# Editing a minibinder against ribosomal RNA large subunit methyltransferase H

The target is bacterial ribosomal RNA large subunit methyltransferase H.

Target sequence: MKEFHLITVGKLKDKHLEAIEADYLKRIKNPKLILHEVKASADHPETEAKNVIKKVETLSSDSKMILLTEFGTEYDSQKFSRWLSTEIQNHCLIFVVCGAQGPSSALKEKAHFQLSLSALTLPHKLARILLVEQLYRAQTIREGHPYHN

Starting binder sequence: GKEEERAEKKTFEAFDEIREFIKILRERMKKNGDENGEAERKERRAFFAEMMRDLEEKEKAYKERMKKRKAEES

This is the structural model for those sequences.
């Protein structure tokens, strides 16, 4: 068990969202979450997918890629925490949040798992913050910290 | 049918979940930002208020779509 990785396409470009994300990132420690921003290319979604895949391949050969999609598996917070605890025993986890165009078929084929955070279609910036919050919440559940309640 | 009713219930629950998420973010930023000036606090409050209004607009549109669909089915 080493680290979580989060690959995002594009920048938040919003000072309030950046402050929120930074606060959660510094509190996620076991394992630590490392953020990687891949350049957005709205005119070239295939190039975006290629850059994400390239980044995944440089991080670890034994990693598990978890793609956020609208139709992926949805967990409540307790199940999410237990699922994470199981997965990190043997794998480096790489979460991927796509840009405004959503995930390409190339990314879906490459992903080991598809995760959904909500039945709602969320703006990609909000989905990014929700993931980071959910990862922190899962840590607090694992550690018995009262944040979840 | 029953499947449509379950999907509708799940969607409304998702609106409630995201509403609560926005409140959690607002409270966390409030605690971290008490040292800032009034202008910064006002800007932060406006930011979260707009986020909540956007969510409420989506929920209203969803309710109107469901009402229209049910009326057409009768």
């Amino acid at each position: 068990m080493k680290e979580f990785h989060l690959i995002t396409v594009g920048k938040l470009k919003d000072k309030h969202l950046e402050a929120i994300e930074a606060d959660y990132l510094k509190r996620i420690k076991n394992p630590k979450l490392i953020l990687h921003e891949v350049k957005a290319s709205a005119d070239h979604p295939e190039t975006e997918a290629k850059n994400v895949i390239k980044k995944v391949e440089t991080l670890s050969s034994d990693s598990k890629m978890i793609l956020l999609t609208e139709f992926g598996t949805e967990y409540d917070s307790q199940k999410f925490s237990r699922w994470l605890s199981t997965e990190i025993q043997n794998h480096c986890l790489i979460f991927v949040v796509c840009g405004a165009q959503g995930p390409s078929s190339a990314l879906k084929e490459k992903a080991h798992f598809q995760l959904s955070l909500s039945a709602l279609t969320l703006p990609h910036k909000l989905a990014r913050i929700l993931l980071v919050e959910q990862l922190y919440r899962a840590q607090t559940i694992r550690e018995g910290h009262p944040y979840h309640n | 049918g029953k499947e449509e009713e379950r999907a509708e219930k799940k969607t409304f629950e998702a609106f409630d979940e995201i509403r609560e998420f926005i409140k959690i973010l607002r409270e966390r930023m409030k605690k971290n930002g008490d040292e800032n000036g009034e202008a910064e606090r006002k800007e932060r409050r406006a930011f979260f208020a707009e986020m909540m209004r956007d969510l409420e607009e989506k929920e209203k549109a969803y309710k109107e779509r469901m009402k229209k669909r049910k009326a057409e089915e009768s």

All structures and binding effects described here are computed predictions, and none has been measured in an experiment.

## Helix 1 and its hydrophobic contacts

The first mutant, I18M, leaves predicted binding essentially unchanged. On the binder's first helix, I18 rests against target L120 and L122, and methionine reaches the same leucines. The patch seems to accept either hydrophobic shape, and the starting design remains the running best.

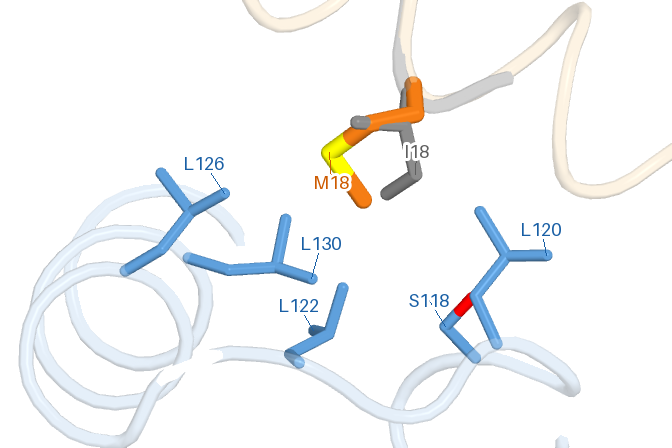
I18M near target L120, L122 and L126, with the old side chain in gray, the new one in orange and target residues in blue. Only one of the repeated predictions is pictured each time, with dashes for its possible hydrogen bonds; only those that persist from model to model count as bonds in the text.

K10Y/L25F/N32Q brings a large predicted loss. In the running best, binder K10 forms a salt bridge with target E74, binder L25 nestles among target I20, Y24 and I129, and binder N32 grazes target D23. The mutant cannot be placed reliably, so its contacts are unknown. Losing the charge at 10 or crowding the site at 25 could be responsible.

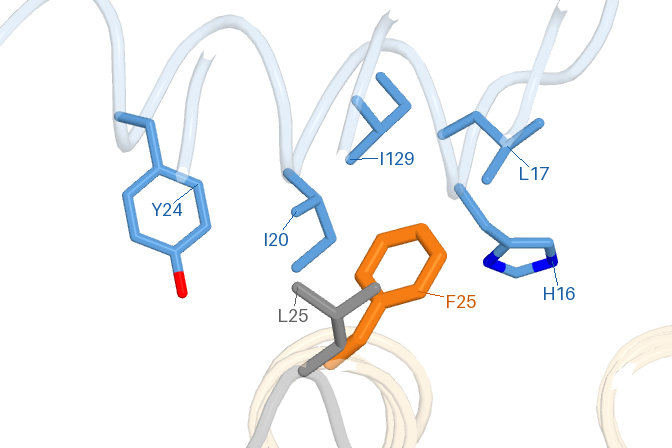
The L25F edit, with target I20, Y24 and I129 nearby.

A14V is computed to be strongly unfavorable. The methyl group of binder A14 lies against target A119 and L120, and with valine no dependable binding mode emerges. The helix probably approaches too closely here to admit a branched side chain, and valine is also a poorer helix former.

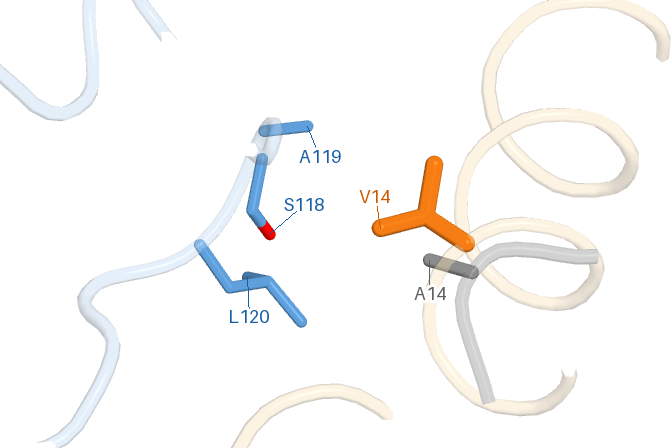
A14V opposite target S118, A119 and L120.

## Both helices and the surfaces around target H16 and L120

Predicted binding is sharply reduced by R28K/M29F/R44K. Before the edits, binder R28 pairs with target D23 and hydrogen-bonds to target Y24, binder M29 covers target A19 and I20, and R44 on helix 2 leans on target H16. The mutant's placement is uncertain. A rigid ring may fit poorly where flexible methionine lay, but the effects of the edits cannot be separated here.

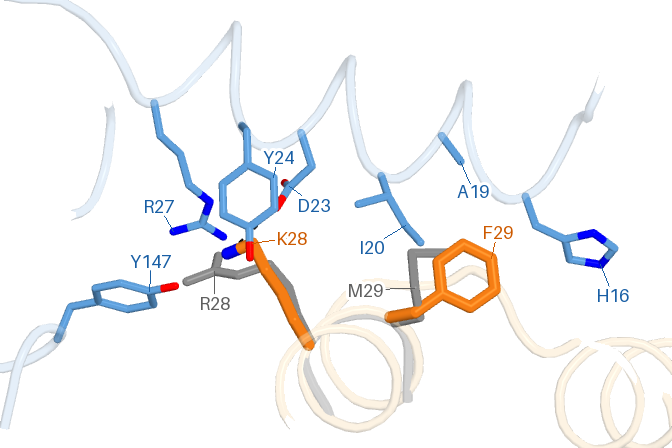
R28K and M29F beside target A19, I20, D23 and Y24.

The single edit F47A also gives a large predicted loss. From helix 2, the F47 ring spreads over target D14, H16 and L17. Alanine would leave most of that surface uncovered, and the mutant has no well-defined position on the target, which suggests that the ring anchors this helix.

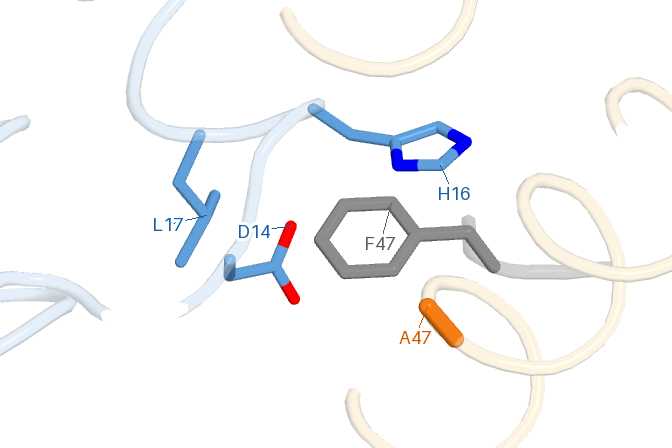
F47A facing target D14, H16 and L17.

A14F is far inferior to the running best by the score. It puts a bulky ring where binder alanine fits against target A119 and L120, and no trustworthy complex results. Since phenylalanine and valine both fare badly, lack of room is the simplest explanation.

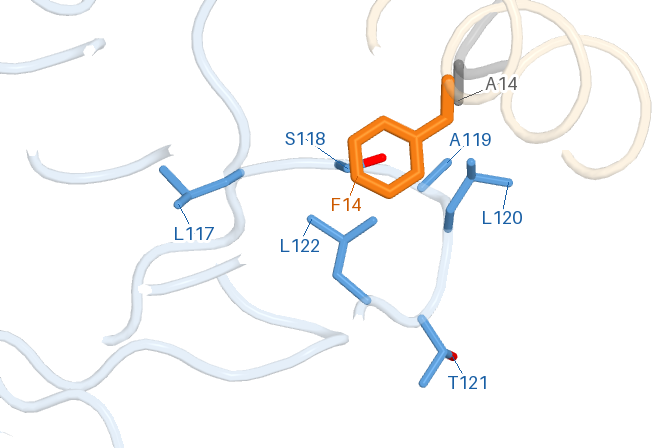
A14F laid onto the earlier design's pose, near target A119, L120 and T121.

## The rim and center of the helix 1 face

With N32Y, predicted binding is about the same. Binder N32, at the end of helix 1, only brushes target D23, and tyrosine finds no lasting partner. The added aromatic surface apparently goes unused, and the edit is not kept.

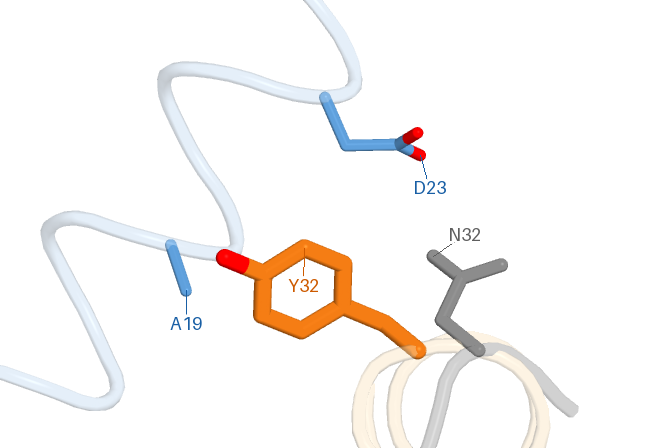
N32Y alongside target A19 and D23.

The combination K10Y/I18V/N32Y is computed to be highly unfavorable. It removes the binder lysine that pairs with target E74 and shortens the side chain that meets target L120 and L122; the new arrangement is too uncertain to read. N32Y was neutral alone, so suspicion falls on the other edits. K10Y has now appeared in two heavy losses, though never by itself.

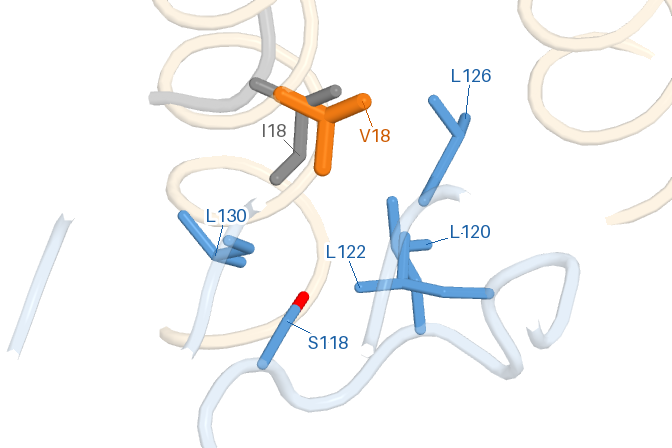
The I18V edit among target L120, L122, L126 and L130.

I24D produces a large predicted loss. Binder I24 makes only glancing contact with target Y24, R137 and Y147, and aspartate retains just a light touch on Y147. Farther away, binder M29 loses target A19 and binder E43 loses its packing against target H16. Such faint local contacts hardly explain the size of the effect. Aspartate may weaken the helix, or its charge may be costly to shield from water.

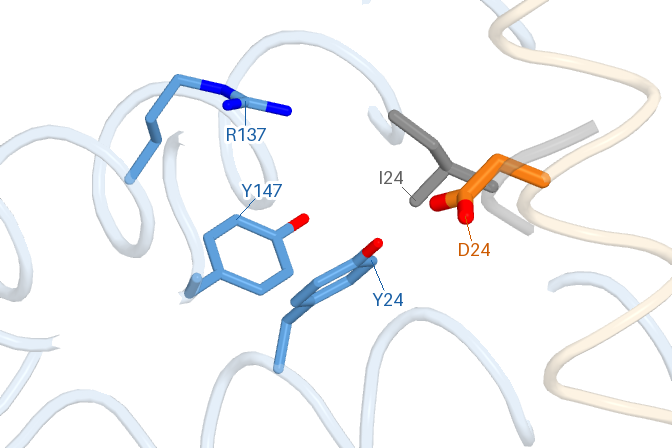
I24D with target Y24, R137 and Y147.

For L25Q, there is no appreciable predicted gain or loss. Binder glutamine keeps leucine's contacts with target I20 and Y24, gives up target I129 and adds a hydrogen bond to Y24, while binder M29 picks up target H16. The new interactions plausibly offset the lost hydrophobic packing. The starting design is still the running best.

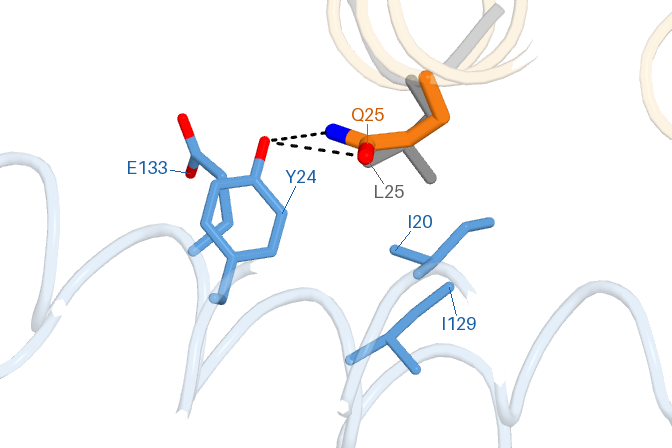
L25Q amid target I20, Y24, I129 and E133.

## Along the target surface from D14 to R27

M29L/E40R/F47N greatly reduces predicted binding. Binder E40 ordinarily forms a salt bridge with target K15, which arginine would be expected to repel. Asparagine at 47 removes the ring lying over target D14, H16 and L17, and leucine at 29 changes the shape offered to target A19 and I20. No reliable geometry is available, but F47A suggests that losing the ring could be enough.

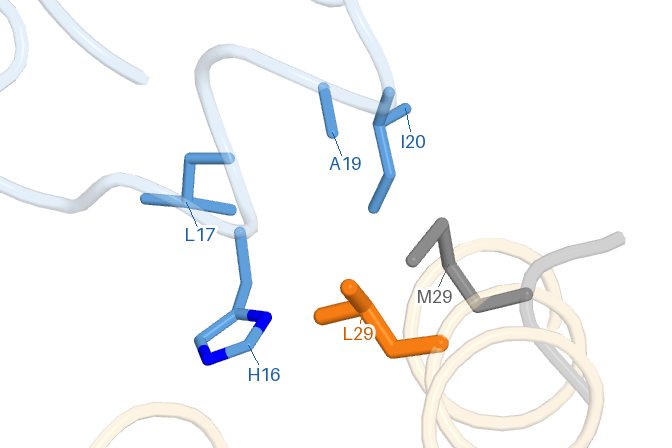
The M29L edit next to target H16, A19 and I20.

E43D yields a predicted gain. On helix 2, the shorter acid preserves the salt bridge to target K15 and replaces simple packing against target H16 with a hydrogen bond. In this setting, aspartate appears to hold its carboxylate where it can serve both neighbors. This mutant becomes the running best.

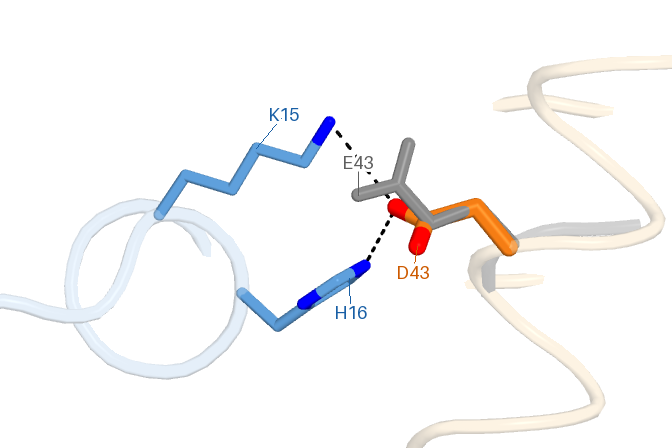
E43D beside target K15 and H16.

Made on that background, R28K is computed to be unfavorable and is not carried forward. Like arginine, the binder lysine pairs with target D23, contacts target Y24 and sits near the positive charge of target R27. Elsewhere, however, binder L25 loses target Y24 and binder F48 loses target I20. Arginine's broad guanidinium group may help seat both helices in a way that charge alone does not.

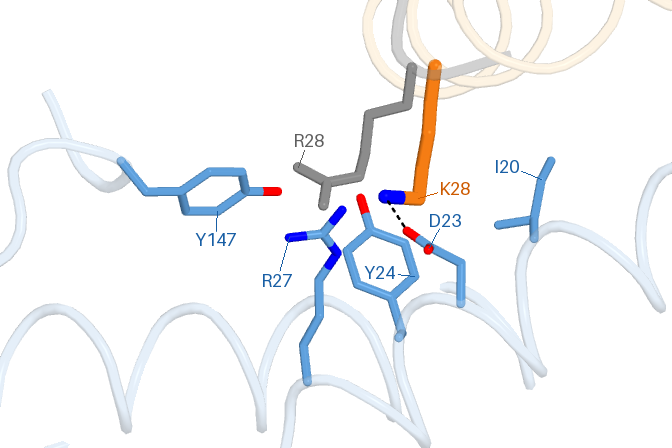
R28K near target D23, Y24 and R27.

A large predicted loss follows from F21L/L25R/F47Q. In the running best, binder F21 lies against target L126, I129, L130 and E133. The mutant removes both this ring and the one at 47, and puts a charge at 25, facing hydrophobic target I20 and I129. It settles into no convincing binding mode, and any of these changes could contribute.

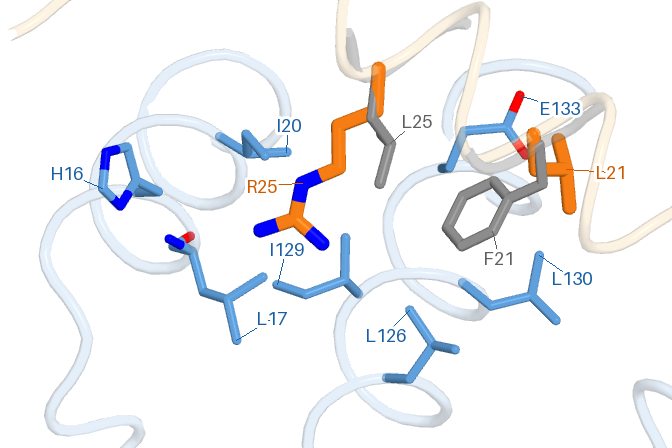
L25R and F21L laid onto the earlier design's pose, with target I20, L126, I129 and L130.

Predicted binding is improved by N32I/E35N/F47Y. Where binder N32 only skimmed target D23, isoleucine packs against both D23 and target I20. Binder Y47 keeps a ring on target D14 and H16 and adds a hydrogen bond to D14, although the contact with target L17 goes. Binder L25 also loses target Y24, and loop residue 35 has no persistent target contact before or after. The new packing and hydrogen bond are plausible sources of the gain, but neither is tested alone. All three edits join D43 in the running best.

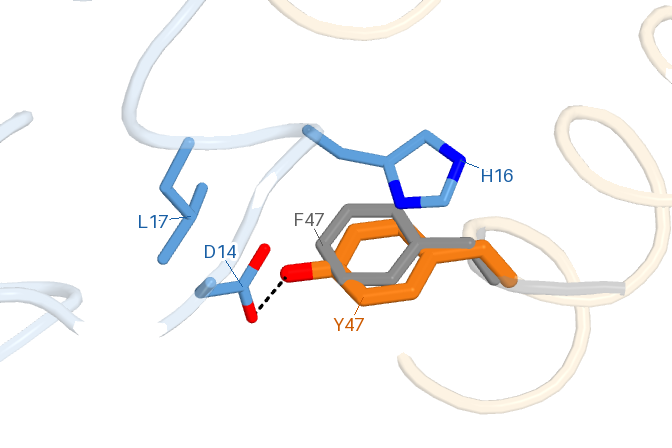
The F47Y edit with target D14, H16 and L17.

The reversion D43E leaves predicted binding effectively unchanged, so D43 stays. Binder glutamate now makes the same salt bridge to target K15 and hydrogen bond to target H16 as aspartate does. The earlier gain may therefore reflect that hydrogen bond more than side-chain length itself, with either acid able to form it in the present background.

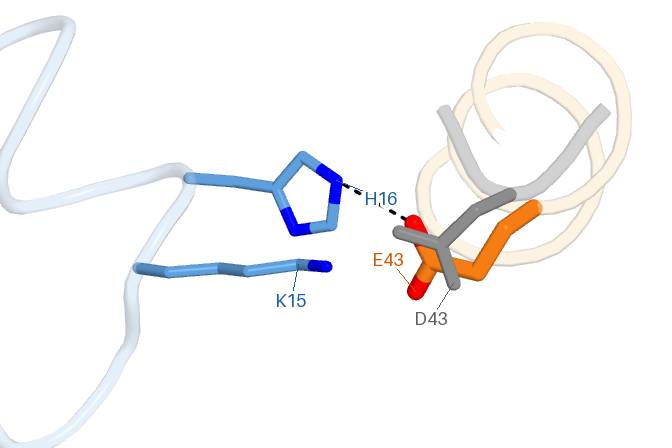
D43E next to target K15 and H16.

## The interface as a whole

The best design overall carries N32I/E35N/E43D/F47Y. It is far superior to the starting design by the score, and its interface is predicted with confidence.

Final binder sequence: GKEEERAEKKTFEAFDEIREFIKILRERMKKIGDNNGEAERKDRRAYFAEMMRDLEEKEKAYKERMKKRKAEES

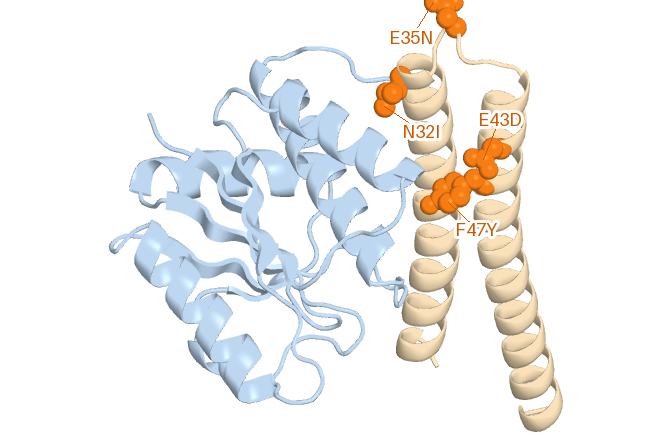
The whole final complex, with the target in pale blue, the binder in pale orange and side chains that differ from the start as orange spheres.

On helix 1, the predictions favor a small residue at 14, where alanine fits against target A119 and L120, and a medium-sized hydrophobic residue at 18, either isoleucine or methionine. Position 25 accepts leucine or glutamine. Arginine is preferred to lysine at 28, opposite target D23 and Y24, and isoleucine at 32 extends the packing to target I20 as part of a favorable combination. The best design also retains binder K10 for its salt bridge to target E74, and binder F15, F21 and M29 for hydrophobic packing, although their individual contributions are not isolated.

On helix 2, the predictions favor an acid at 43 that engages both target K15 and H16, and an aromatic ring at 47, where tyrosine can also hydrogen-bond to target D14. Binder F48 remains beside it, against target I20. The changes to avoid, as modelled, are added bulk at 14, loss of the ring at 47 and aspartate at binder position 24, however peripheral that position looks.